The chemical problem at this site was to cover a patchy nonpolar surface while accommodating the charged and polar groups mixed into it. Leucines, valines and a tyrosine lay among lysines, aspartates and serines, spread over helices, loops and a little strand. The target was a winged helix-turn-helix DNA-binding protein from Natrialbaceae, possibly just one domain of it.

Target sequence: MTPVPDQLYDLPPSGKLVLKVLSVDGAMTQSQLAAETRLSKRTVRYALDALRDAGVLHERVYFRDARKSLYSVSDPLLTDESAAADD

The starting design was a helical minibinder of 70 residues: SDEELEEIFNNFDSDFDEIMELVRKLVELAQKKGLSEKKIRLIIALGFRLAFSDNPEIRERTKKKIRRIL

Computed backbone of the complex, before any changes:
């Protein structure tokens, strides 16, 4: 019941790059993404909005600074630590 | 089956359309096996990690995790 979202096929190039970085390197803040991708913060925000609209973006509070979010692609290490105790 | 999973890995191409096809095939296999929505979300994330990574160590660790879920 969770098919791959059709919106992923229409991602802008920045969205594809951010998806790649999050998938390979793991969860990052917006500032870390800007540094890693060399995109402006505005462009990173645009890319994150595209991923959020496509339904593949997970977001949680960044523990070092609660005003920031930590983004991932439903990474099991970052989305549900309690589920790791089961199968 | 295991043969189906290994064929998916071997036919991988880094073009984005083919990355999407790899992820879709993994999700179809997970659905066929009746995996929970939570595990299917894990498969999607791991599928993208596998498809995007050029690092052989990351690719093998990712394949291993996928095999354990499926």

Every structure and binding effect described here was computed, and none was measured. Each round was compared with the parent, meaning the best design up to that point.

## Round 1: M20Y/L35V/K38E

The predicted effect of M20Y/L35V/K38E was unfavorable for binding. On binder helix 2, Y20 kept methionine's contacts with target L8 and Y9 and added a hydrogen bond to the backbone of target V4. Binder position 38 traded packing on target A83 for a glancing touch of L78, while loop position 35 had no steady contact either way. Extra hydrogen bonding did not ensure a better design, and no single replacement could be blamed. The start remained the parent.

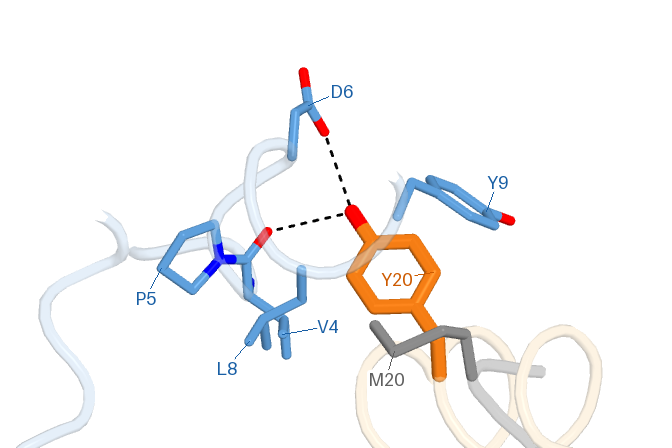
M20Y beside target V4, L8 and Y9, with the old side chain gray, the new one orange and target residues blue. Here and below, any dashes link polar atoms that lie close in one sampled model; the discussion ignores those that don't recur across predictions.

## Round 2: F52I

For F52I, the computed verdict was a large loss. F52, on binder helix 3, had rested against target L19 and K20, whereas the variant could not be placed reliably. A flat ring can cover both a leucine and the hydrocarbon stem of a lysine, and the shorter, branched isoleucine probably could not.

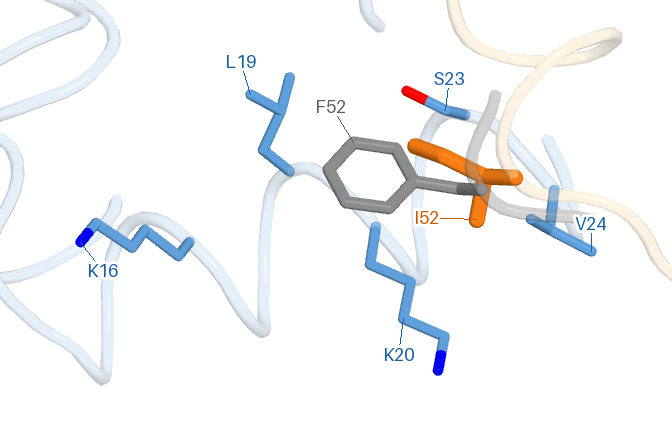
F52I laid onto the parent's pose, near target L19, K20 and S23.

## Round 3: F48W

Predicted affinity following F48W turned out lower. On binder helix 3, tryptophan retained phenylalanine's contacts with target L8 and L19 and also reached V56 and V73. However, the binder shifted and its R49 stopped packing on target S23. The larger ring apparently fitted only by disturbing the surrounding interface.

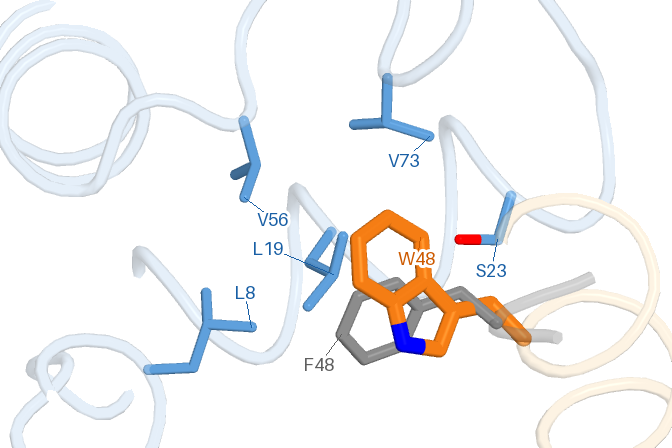
F48W among target L8, L19, V56 and V73.

## Round 4: M20L

M20L was predicted to favor binding to the target. Leucine lay against the same target residues as methionine, L8 and Y9, and binder R24 gained packing on target V4. Leucine is similar in size but less flexible, which may have given a snugger fit to this nonpolar patch. This variant became the parent.

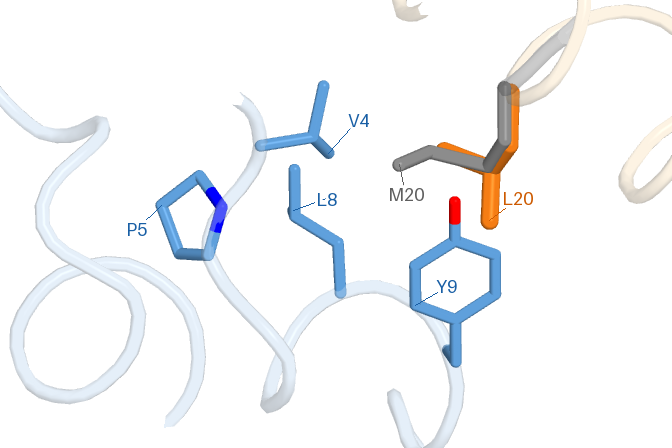
M20L with target V4, L8 and Y9.

## Round 5: A45Y

With A45Y, the binder was expected to grip the target far worse. Alanine on binder helix 3 had sat against target V73, and tyrosine touched both V73 and T79. Binder R49 gave up packing on target S23 and gained a hydrogen bond to the backbone of target V24. The helix probably needed a small side chain here to lie close.

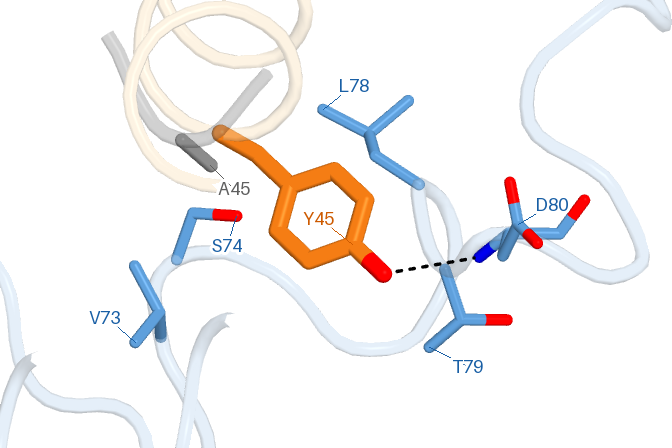
A45Y near target V73, S74 and T79.

## Round 6: L5F

The modelled effect of L5F was neutral for binding. Neither side chain, on binder helix 1, made lasting contact with the target, which plausibly explained the tolerance. Binder R24 lost its packing on target V4 at no evident cost. The parent kept L5.

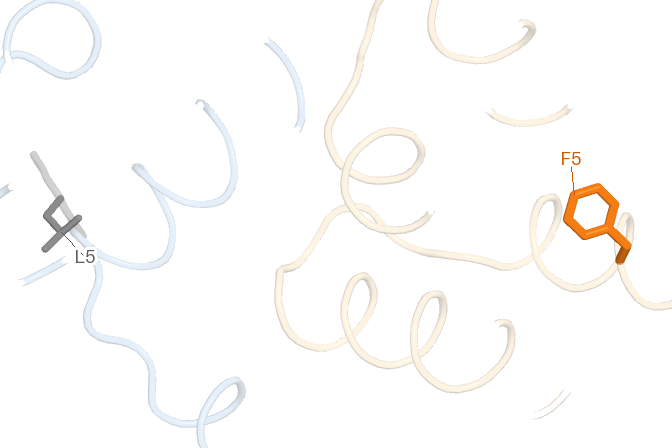
L5F with the old binder laid onto the new pose and no target residue close enough to draw.

## Round 7: L5V/R24I/S53L

L5V/R24I/S53L came out as a heavy predicted loss. Binder position 24 switched from target V4 to Y9, binder L53 leaned on target V24 where serine had only grazed it, and binder position 5 stayed out of contact. The pose moved, and binder R49 lost its packing on target S23. Either new nonpolar contact might have pulled the binder out of register, but the replacements were not separated, and none was kept.

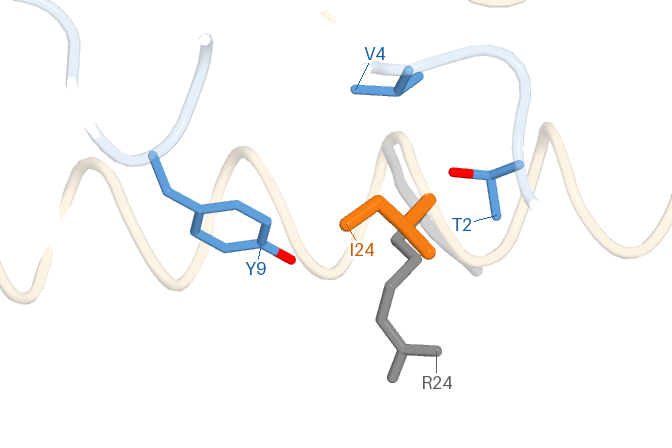
R24I with target T2, V4 and Y9.

## Round 8: D13E/V27E/K65N

Computed affinity after D13E/V27E/K65N was lower. Binder D13 had formed a salt bridge with target K16, which the longer glutamate scarcely touched. Binder V27 had covered target P3 and V4, but E27 kept only P3, and binder N65 lost lysine's faint contact with target T79 and D80. Breaking an ion pair and putting charge on a nonpolar loop were both plausible costs, though neither was isolated.

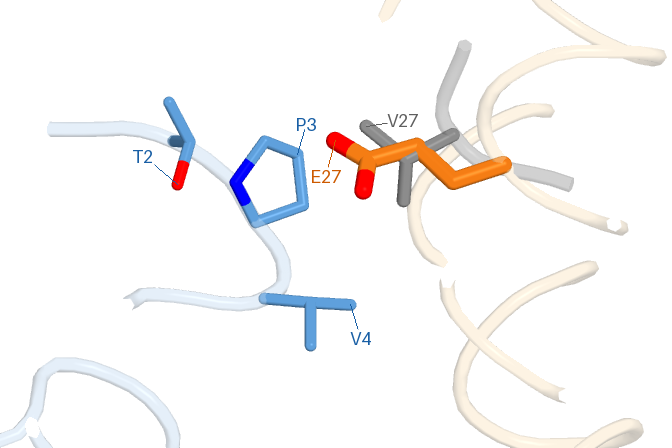
V27E beside target T2, P3 and V4.

## Round 9: L5N/F48I/F52H

L5N/F48I/F52H was predicted to disfavor binding strongly. Binder I48 held on to target L19 but lost L8, while binder H52 left target L19 and lay against K20 and S23. Binder position 5 still had no steady partner, and the pose shifted. Shrinking one phenylalanine and making the other polar likely eroded the hydrophobic center, although their individual shares were unknown.

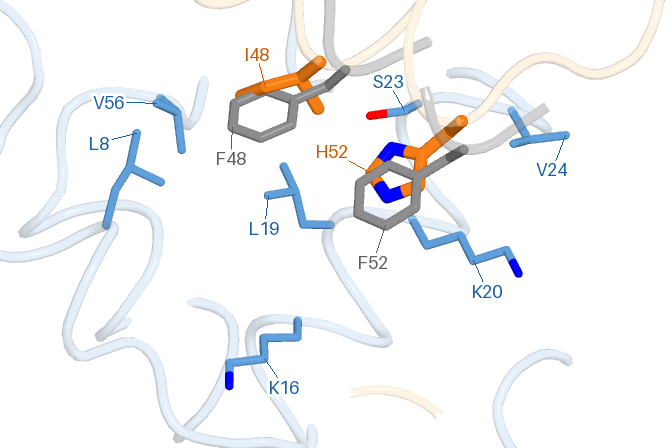
F48I and F52H with target L8, L19, K20 and S23.

## Round 10: F48W

With F48W, now on the parent carrying L20, the binder's modelled grip was far weaker. Both rings touched target L8 and L19, but the binder moved. Its Q31, A45 and R49 lost their packing on target P3, V73 and S23, respectively, and new polar bonds from binder R24 did not compensate. As in round 3, tryptophan seemed too bulky.

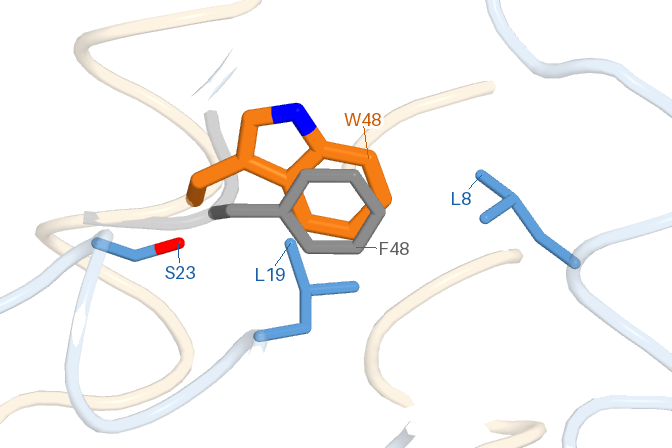
F48W against target L8, L19 and S23.

## Round 11: F48Y

The computed effect of F48Y was strongly unfavorable. Where phenylalanine had nestled against target L8 and L19, the tyrosine variant gave no dependable binding arrangement. The only addition was a hydroxyl, so a reasonable inference was that this greasy spot could not satisfy a buried polar group.

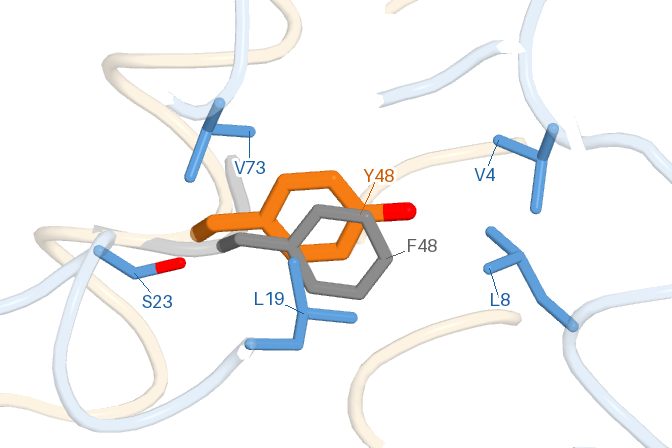
F48Y near target L8, L19 and V73.

## Round 12: R49Y

For R49Y, the predicted verdict was a large loss. Arginine on binder helix 3 had lain along target S23. Tyrosine settled on target V24 instead, the pose changed, and binder F52 picked up target S23. A rigid ring may have been a poor substitute for a flexible, positively charged chain here.

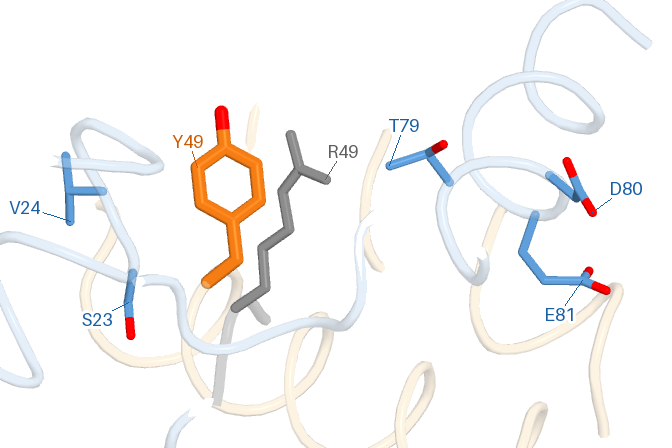
R49Y with target S23, V24 and D80.

## Round 13: E18G

Predicted affinity following E18G turned out higher. Neither residue at this position on binder helix 2 had a steady target contact, although the pose shifted and binder Q31 let go of target P3. The contacts did not explain the gain, and glycine usually destabilizes helices, so this made a poor general rule. E18G joined M20L in the parent.

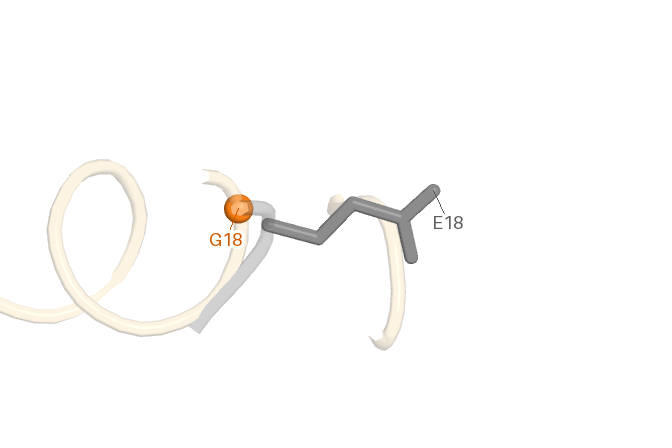
E18G, with no target residue near enough to be shown.

## Round 14: L20I/K38R/R49K

Together, L20I/K38R/R49K favored binding in the prediction. Binder I20 kept the packing on target L8 and Y9, binder position 38 remained free, and binder K49 only brushed target S23 and V24, where arginine had packed on S23.

Along binder helix 2, D17 now packed on target Y9, E21 hydrogen-bonded to that same tyrosine, and R24 bonded to the backbone of target V4. This suggested a better-seated helix, though the round alone could not assign credit. All three replacements were carried forward.

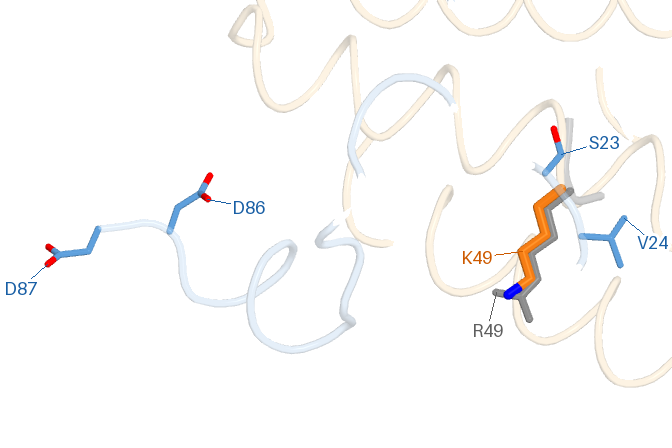
R49K with target S23, V24, D86 and D87.

## Round 15: I44Q

With I44Q, the binder was expected to hold the target less well. Isoleucine on binder helix 3 had bridged two target loops, touching P3 and V4 on one and S74 on the other. Glutamine offered only a hydrogen bond to the backbone of target P3, which apparently did not repay the lost packing.

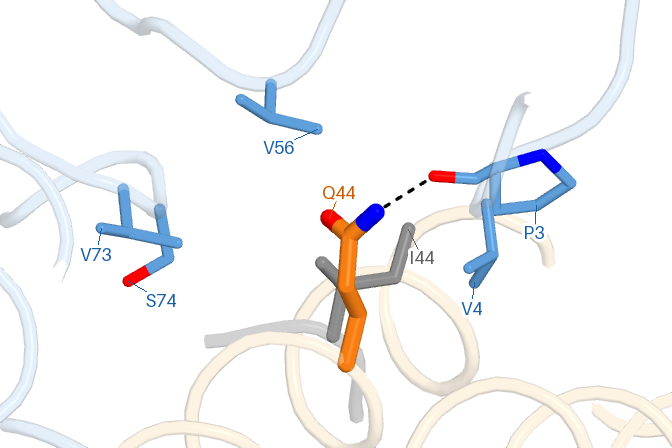
I44Q among target P3, V4 and S74.

## Round 16: R38K

The predicted effect of the reversion R38K was neutral. Neither basic side chain engaged the target steadily, suggesting that K38R had contributed little in round 14. The parent retained R38.

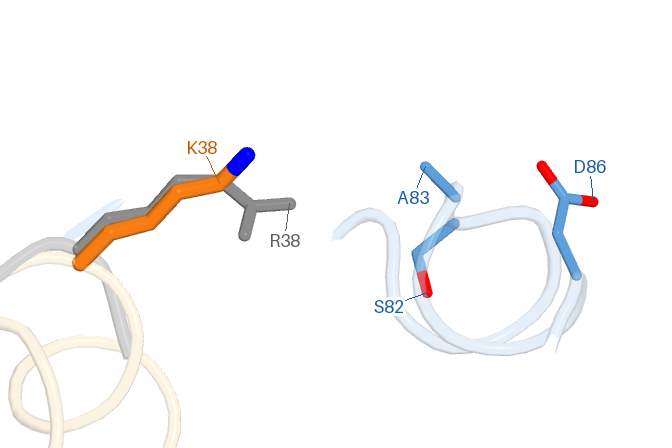
R38K with target S82, A83 and D86.

## Round 17: I20L

The reversion I20L came out as a computed loss. Leucine still touched target L8 and Y9, but binder D17 lost target Y9, binder R24 lost its salt bridge to target D6, and binder V27 lost target V4. This isolated isoleucine as the better residue in this background. Its branching closer to the backbone may have positioned helix 2 so that its neighbors could engage.

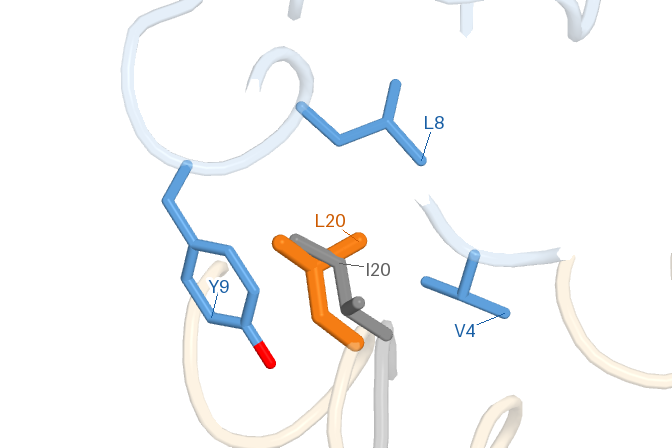
I20L beside target V4, L8 and Y9.

## Round 18: F48K

F48K was predicted to disfavor binding severely. The parent's phenylalanine had covered target L19, and the lysine variant had no trustworthy placement. Burying a charge against leucine is costly, and the result fitted the view that this position needed both the shape and the nonpolar character of phenylalanine.

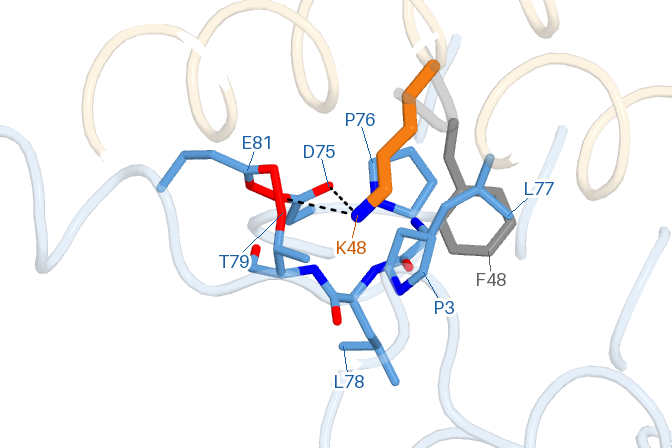
F48K with target P3, D75, L77 and L78.

## What the target wanted

The best design was the one from round 14, which differed from the start by E18G/M20I/K38R/R49K. It ranked far above the start in predicted binding, with a confidently modelled interface.

Final sequence: SDEELEEIFNNFDSDFDGIIELVRKLVELAQKKGLSERKIRLIIALGFKLAFSDNPEIRERTKKKIRRIL

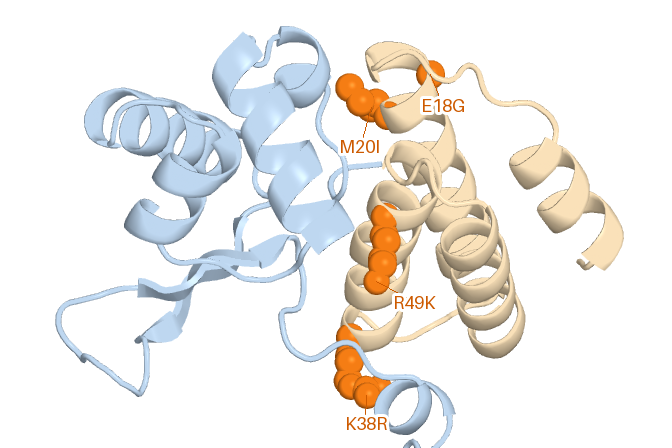
The whole final complex, with the target pale blue, the binder pale orange and the side chains that differ from the start as orange spheres.

The predictions favored a hydrophobic center in which binder F16, F48 and F52 surrounded target L19. Phenylalanine beat every alternative tried at binder positions 48 and 52, while F16 was never varied. Beside this center they favored isoleucine at binder position 20 against target L8 and Y9, branched nonpolar residues at binder positions 44 and probably 27 over target P3 and V4, and a small residue at binder position 45.

Polar contacts lined the modelled rim. Binder E21 bonded to target Y9, binder R24 to target D6 and the V4 backbone, binder R41 to target S74 through a backbone hydrogen bond, and binder K65 to target D80. None of these residues was tested alone. A flexible basic residue appeared to suit binder position 49, and glycine was favored at 18 for unexplained reasons.

The predictions argued against larger, smaller, polar or charged substitutes for binder F48, against giving up F52, against tyrosine at binder positions 45 and 49, and against trading the packing of binder I44 for a hydrogen bond. They generally favored side chains that let both contacting helices sit well over bulkier ones that simply reached more of the target.